# Shaping a minibinder for a carboxymuconolactone decarboxylase-like protein

The target is an actinomycete protein containing a carboxymuconolactone decarboxylase-like domain. Its modelled binding site spans several helices and adjoining loops, mixing nonpolar side chains, charged groups and exposed backbone. An 84-residue minibinder meets it with its first two helices.

Target sequence: MTSRRPMSATTSEGCQMNGTNDGEATPPPTVSRRDRGIAAYARIFALPEQEVPAAFAELVGPEFAEEALQAAGGAGWWHPALTARDRSIAIITALACQGVADKRLRTHVRLGMRHGLDQDALTALAALLAGYIGYPRASITMETIKDEYAHTDRTEP

Starting binder: SREEALLFLARRLEYIYKSAKEAGNETALKNAKKLQFVYAREFAEKEGYNLEDFLSVVKEGVESEGGFNAEEVYEKILEKEKQR

The two are predicted to dock like this:
């Protein structure tokens, strides 16, 4: 793990407690919850982190964007027990269950691709889901998957 | 402006490359390169760029040994537009 421990946060006068005093890597500063949320939305939007707060606020207003950034800094996006690929599968599943078919589903299919999901994997996911959510909803998800991979095949020079 | 939007796209394409390279997954990197072309095509069609010229510059950036550089791709596209 890259070190993330707060530097010099000791409360004792004259005491320096931390790993900064030896050859071991010193933990980097703790990434704030908000900064982790910005990193999550950078992945979702495919935008550099510094662009995220302004872009998100423009899209949904500053109040909603701030709440979403704080939420995305939590364990849902960052718990190490799930891989980024696992999270994309879970999110695409949740959107499929709700019948989402617009740019929000497209965004998460593209994010899943960036997390290493290929067309066979997402096709298998849609086929599995059809048994649980019915073919009308599952086919909406399948159409989006097919369209996104067709786009990538056509745009490659 | 049109130029500001182009720089924004170039920075988006650079981010897509860097985040996929950081992940270290070969499939993710392959897909990221494909997605750079998807975003570039969508932008070029929306903004009225010559698609062949635009995508050829993006391809040079994608294939660059030093990695995708937003400023270099941005400037090359502007240069080609001046020659149109």

Every structure and outcome here comes from prediction rather than experiment. Each mutant is built on and compared with the parent, the best design so far. Replacements are always in the binder.

## 1. What does Y15F+A28T do?

Prediction: The pair is predicted to be severely damaging.

In the parent, Tyr15 on helix 1 lies against target Ala42, Arg43, Ala46, Leu47 and Pro48, and hydrogen-bonds to the Arg43 backbone. Phenylalanine keeps the ring but lacks the hydroxyl. On helix 2, threonine adds bulk where Ala28 skims target residues Met113 to Gly116. The mutant cannot be placed reliably on the target, and either replacement could be responsible.

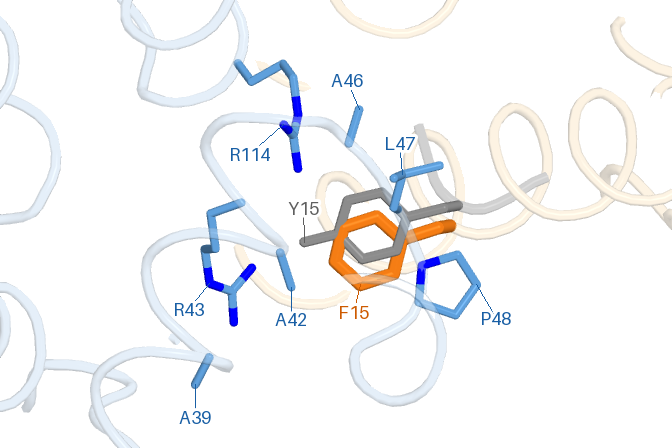
Y15F beside target Arg43, Ala46 and Leu47, with the old side chain gray, the new one orange and target residues blue. The close-ups each come from a single predicted structure, whose polar contacts are dashed; the text counts only contacts that most of the models share.

## 2. How does R12H+L35S fare?

Prediction: These replacements are expected to be very damaging.

Binder Arg12, on helix 1, hydrogen-bonds to the backbone of target Phe45 and Ala46 and rests against Leu47. Binder Leu35, on helix 2, nestles among target Arg110, Met113 and Arg114. Histidine has less reach than arginine, and serine offers little nonpolar surface, so both helices may lose their hold. No dependable binding arrangement emerges.

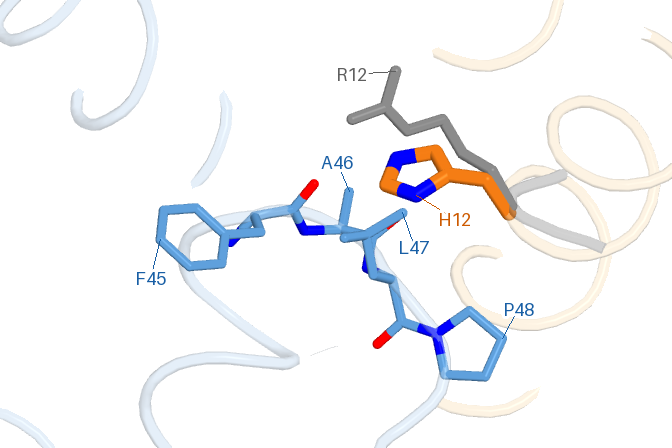
R12H, overlaid on the parent's pose, near target Phe45, Ala46 and Leu47.

## 3. What happens with R12E+Y15F?

Prediction: The modelled effect is strongly damaging.

Binder Arg12 and Tyr15 both hydrogen-bond to the same short stretch of target backbone. Neither glutamate nor phenylalanine can normally donate a side-chain hydrogen bond, which may explain why no convincing complex forms.

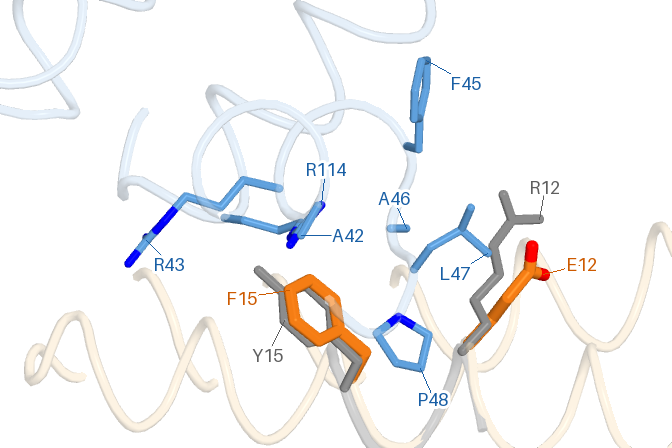
R12E and Y15F with target Arg43, Phe45, Ala46 and Leu47.

## 4. What comes of N31T+L35E?

Prediction: This mutant is predicted to be damaging.

On helix 2, Asn31 hydrogen-bonds to the backbone of target Met113 and Leu117; threonine keeps only the Met113 bond. Binder Glu35 trades leucine's nonpolar contacts for a salt bridge to target Arg114, while binder Tyr39 loses touch with target Arg110. Arginines have hydrocarbon stems as well as charged tips, and covering those stems may be worth more here than pairing charges.

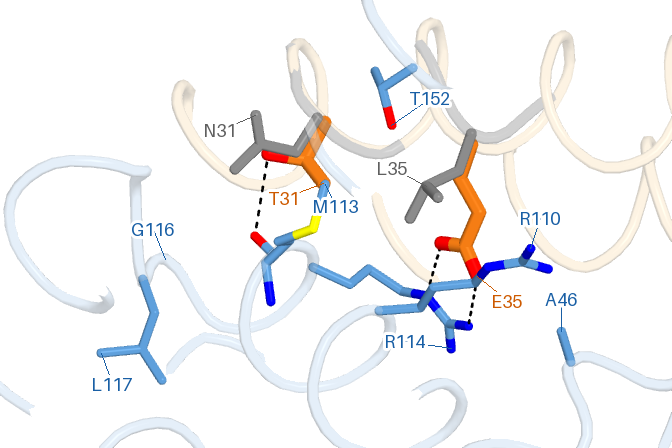
N31T and L35E among target Arg110, Met113, Arg114 and Leu117.

## 5. What is the effect of T27S+V38S?

Prediction: Together, the serines are computed to be highly damaging.

Both sit on helix 2. Ser27 stays against target Gly116 and adds a hydrogen bond to its backbone. Binder Val38 fits against target His151, Thr152 and Thr155, whereas Ser38 makes hydrogen bonds with target Arg110, His151 and Thr155. Polar groups must give up water to form such bonds, so these may not repay the lost nonpolar bulk.

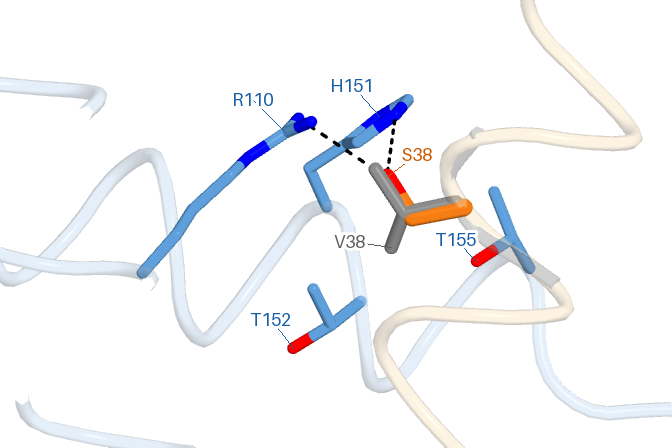
V38S with target Arg110, His151, Thr152 and Thr155.

## 6. How does F8A+E26P compare?

Prediction: The pair is predicted to be advantageous, and this mutant becomes the parent.

Phe8 on helix 1 leans on target Leu47 and Glu51. Alanine only grazes Glu51, which also loses its salt bridge to binder Arg11. Position 26 has no lasting target contact before or after, so the contacts do not explain the gain. Proline often suits the beginning of a helix and might steady helix 2.

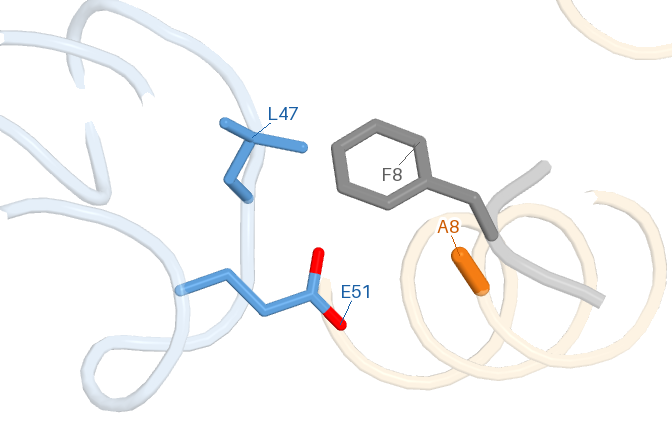
F8A next to target Leu47 and Glu51.

## 7. What does Y15F+S19V do?

Prediction: Against the new parent, the expected effect is damaging.

Binder Phe15 keeps the ring's contacts but loses the hydrogen bond to the target Arg43 backbone. One turn along helix 1, Ser19 only brushes target Arg114 in this parent, while Val19 meets target Arg43. Binder Glu22 also gains a salt bridge to that arginine. A decline despite these additions suggests that the tyrosine hydroxyl matters, although valine may share the blame.

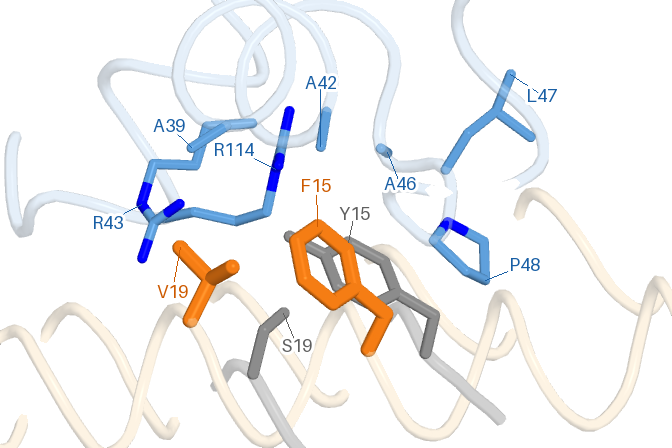
Y15F and S19V near target Arg43, Ala46, Pro48 and Arg114.

## 8. What happens with T27Y+F37W?

Prediction: This combination is predicted to be severely damaging.

On helix 2, Thr27 sits against target Gly116, and Phe37 against target Thr155 and Pro157. Both replacements are larger and may crowd these spots, but the mutant's placement is too uncertain to tell.

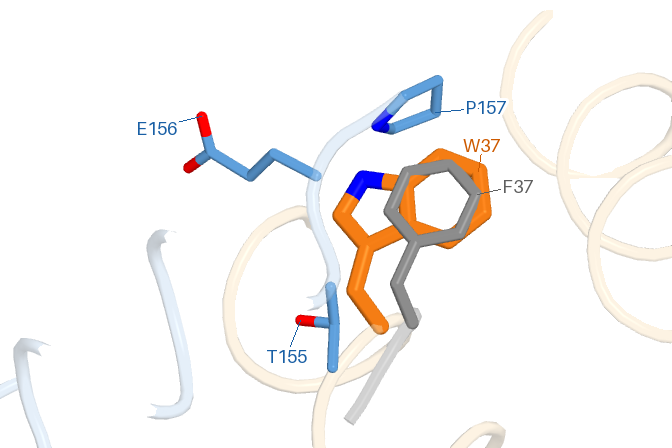
F37W beside target Thr155, Glu156 and Pro157.

## 9. How does K34R+V38L fare?

Prediction: Though chemically conservative, the pair is modelled as very damaging.

Lys34 on helix 2 touches target Thr152 and Glu156. Arginine instead reaches target Met113 and Tyr149, hydrogen-bonds to Thr152 and forms a salt bridge with Asp153. At binder position 38, leucine keeps target Thr152 but exchanges His151 for Arg110. The contacts offer no clear cause, though this result and mutant 5 hint that valine's compact, nonpolar shape suits the spot.

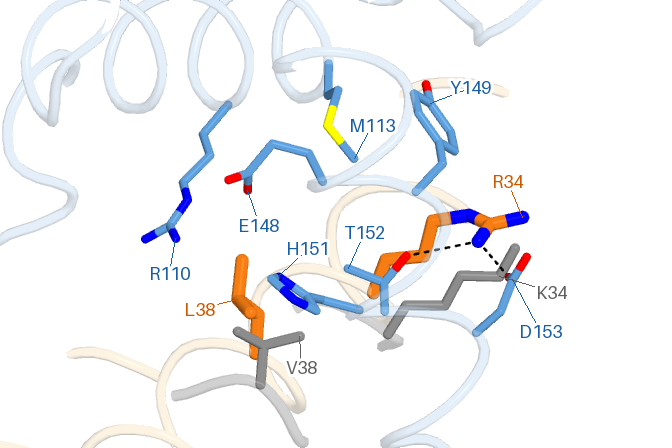
K34R and V38L among target Arg110, Met113, Tyr149, Thr152 and Asp153.

## 10. What is the effect of A8F+S19T?

Prediction: The replacements are predicted to be tolerated, with essentially no change, and the parent stays.

Restored binder Phe8 again meets target Leu47 and Glu51, while Thr19, like serine, hardly reaches target Arg114. The ring seems dispensable rather than harmful. That points tentatively to Pro26 as the useful part of mutant 6, although S19T complicates the comparison.

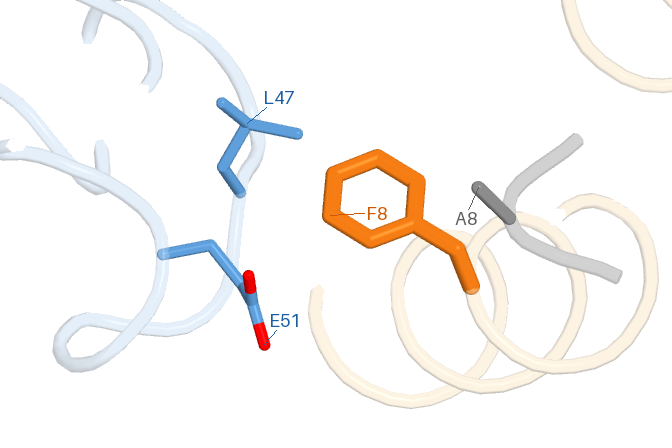
A8F next to target Leu47 and Glu51.

## 11. What comes of R12L+L35I?

Prediction: A strongly damaging result is expected.

Leucine at binder position 12 cannot reproduce arginine's hydrogen bonds to the target backbone. Isoleucine at 35 stays nonpolar but branches closer to the helix, perhaps fitting less well beside target Met113. Without a credible complex or a single replacement, the two effects remain entangled.

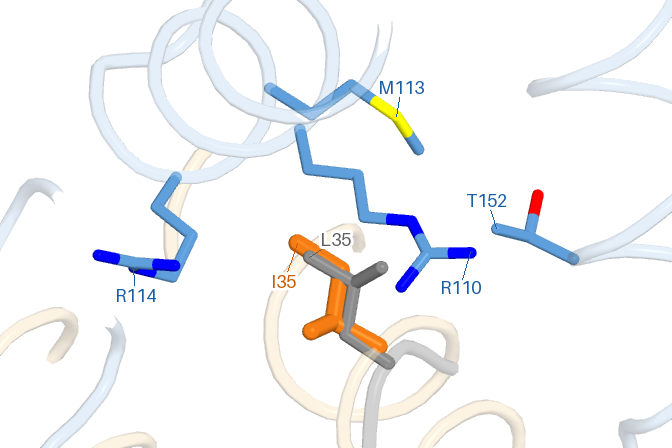
L35I with target Arg110, Met113, Arg114 and Thr152.

## 12. How does R12H+V38S compare?

Prediction: This mutant is predicted to be highly damaging.

It finds no well-defined position on the target. Binder His12 may fall short of the backbone at target Phe45 and Ala46, while Ser38 offers less nonpolar surface to target His151 and Thr152. Each replacement also fares poorly with a different partner, in mutants 2 and 5.

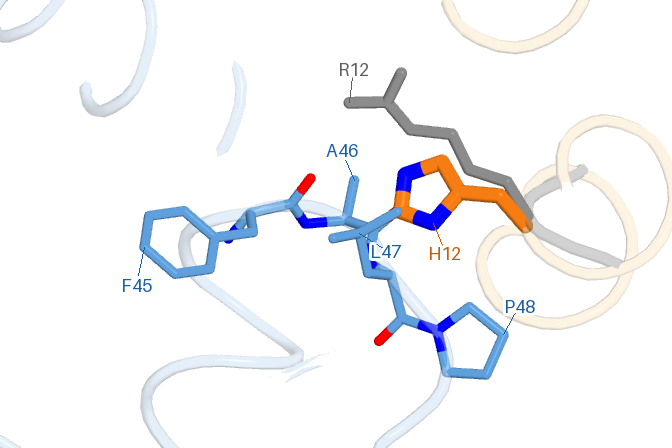
R12H, superimposed on the parent's pose, beside target Phe45, Ala46 and Leu47.

## 13. What does A23V+E75K do?

Prediction: The pair is predicted to be strongly advantageous, and both replacements join the parent.

Ala23, at the end of helix 1, has no persistent target contact. Valine settles against target Ala84 and His115, and its backbone hydrogen-bonds to that of target Glu24. Neighboring binder Glu22 gains a salt bridge to target Arg43, though binder Lys34 leaves target Thr152.

Position 75, on helix 4, makes no lasting contact as either residue. Valine is therefore the likelier cause, apparently extending the interface, but the charge reversal could contribute.

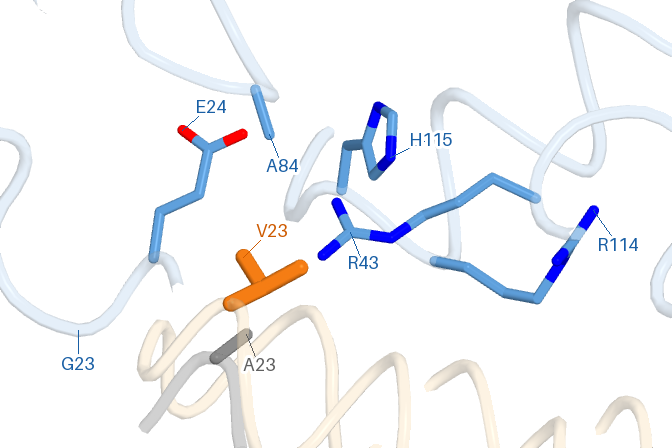
A23V among target Glu24, Arg43, Ala84 and His115.

## 14. What happens with G24Y+N25T?

Prediction: The computed outcome is damaging.

Both residues lie in the loop between the binder's first two helices. Gly24 grazes target Gly23, whereas tyrosine finds no stable partner. Binder Asn25 skims target Arg85, His115 and Gly116; threonine brushes only Gly116. Binder Val23 also loses target Ala84. Glycine and asparagine readily adopt unusual backbone angles, so they may shape the turn that positions Val23.

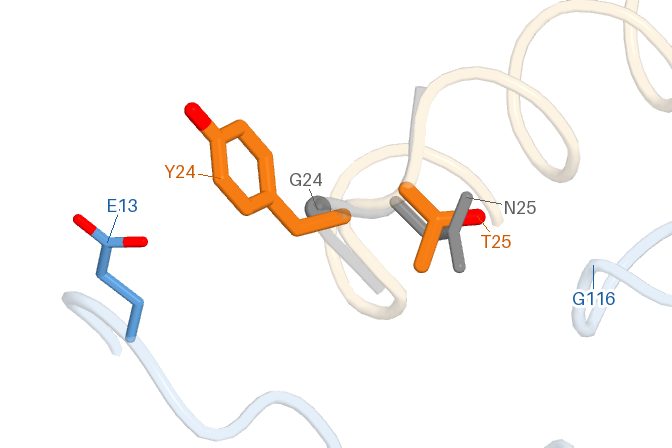
G24Y and N25T with target Glu13 and Gly116, the parent binder overlaid on the new pose.

## 15. How does R12Q+A28E fare?

Prediction: These replacements are expected to be severely damaging.

Binder Gln12 keeps the hydrogen bond to target Ala46 but loses the one to Phe45. Binder Ala28 now rests against target His115, and the longer glutamate touches Arg114 as well. The binder shifts, gaining contacts along helix 2 but separating its Glu22 from target Arg43 and its Val23 from target Ala84. Shorter reach at 12 or crowding at 28 could drive that movement.

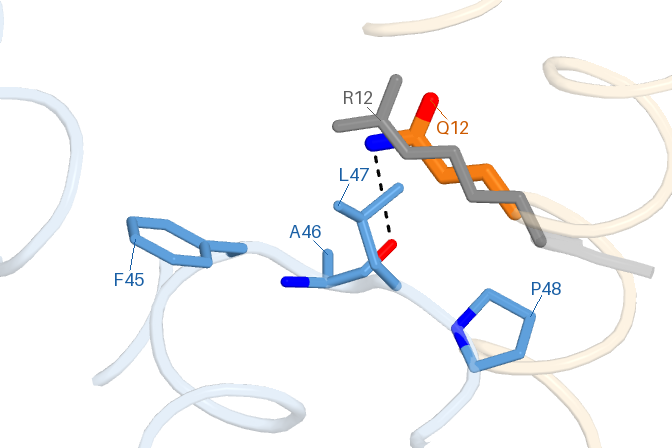
R12Q near target Phe45, Ala46 and Leu47.

## 16. What is the effect of V23D+A28Y?

Prediction: The combination is modelled as very damaging.

Binder Asp23 forms salt bridges with target Arg43 and Arg114, but gives up valine's contacts with Ala84 and His115 and the backbone bond to Glu24. Binder Tyr28 stays against target His115. The binder again shifts, and its Glu22 loses the salt bridge to target Arg43. The new charge pairs apparently cannot make up for the disturbed fit.

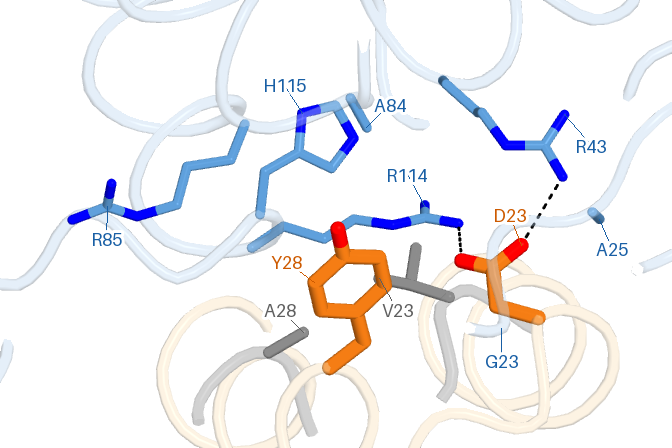
V23D and A28Y among target Arg43, Ala84, Arg114 and His115.

## 17. What comes of Y15E+A28W?

Prediction: This pair is predicted to be strongly damaging.

Glutamate removes the binder's ring from the target patch around Ala46 and Leu47, putting a charge beside largely nonpolar residues. Tryptophan adds considerable bulk where binder Ala28 already meets target His115. Either could explain why no trustworthy bound arrangement appears.

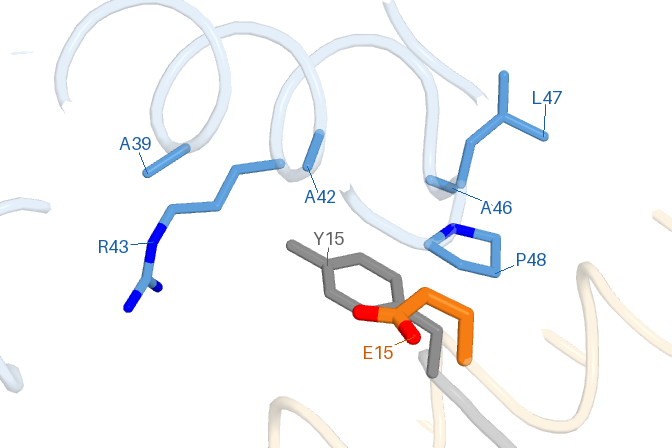
Y15E beside target Ala42, Arg43, Ala46, Leu47 and Pro48.

## What this target wants from a binder

The best design is mutant 13, which carries F8A+A23V+E26P+E75K and is predicted to bind far better than the starting design.

Final binder: SREEALLALARRLEYIYKSAKEVGNPTALKNAKKLQFVYAREFAEKEGYNLEDFLSVVKEGVESEGGFNAEEVYKKILEKEKQR

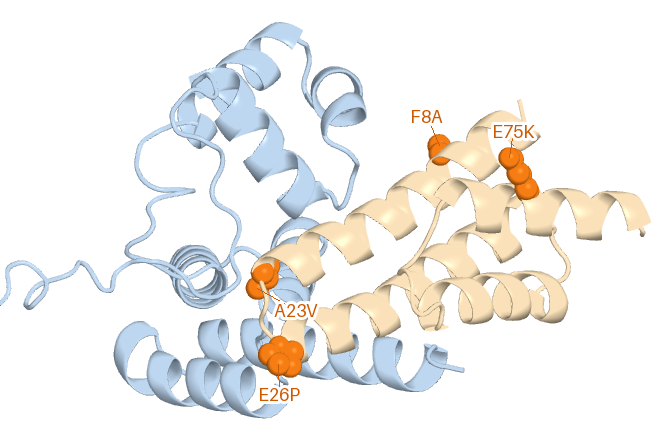
The final complex, with the target pale blue, the binder pale orange and side chains that differ from the start as orange spheres.

On binder helix 1, the predictions favor a long hydrogen-bond donor, Arg12, and a hydroxyl-bearing ring, Tyr15, both engaging target backbone between Arg43 and Ala46. At the helix end, they favor compact, nonpolar Val23 against target Ala84 and His115, with acidic binder Glu22 pairing with target Arg43. A ring at binder position 8 appears unnecessary.

Through the binder's turn and helix 2, they favor keeping Gly24, Asn25 and Pro26, followed by a small Ala28. Asn31 supplies an amide for the target backbone at Met113 and Leu117. Binder Leu35 and Val38 provide nonpolar surface against the target helices bearing Met113 and Thr152.

Because every mutant carries two replacements, these individual preferences are inferences. Taken together, the predictions argue against removing the donors at binder positions 12 and 15, enlarging position 28, or trading nonpolar fit at 23, 35 and 38 for extra hydrogen bonds or salt bridges.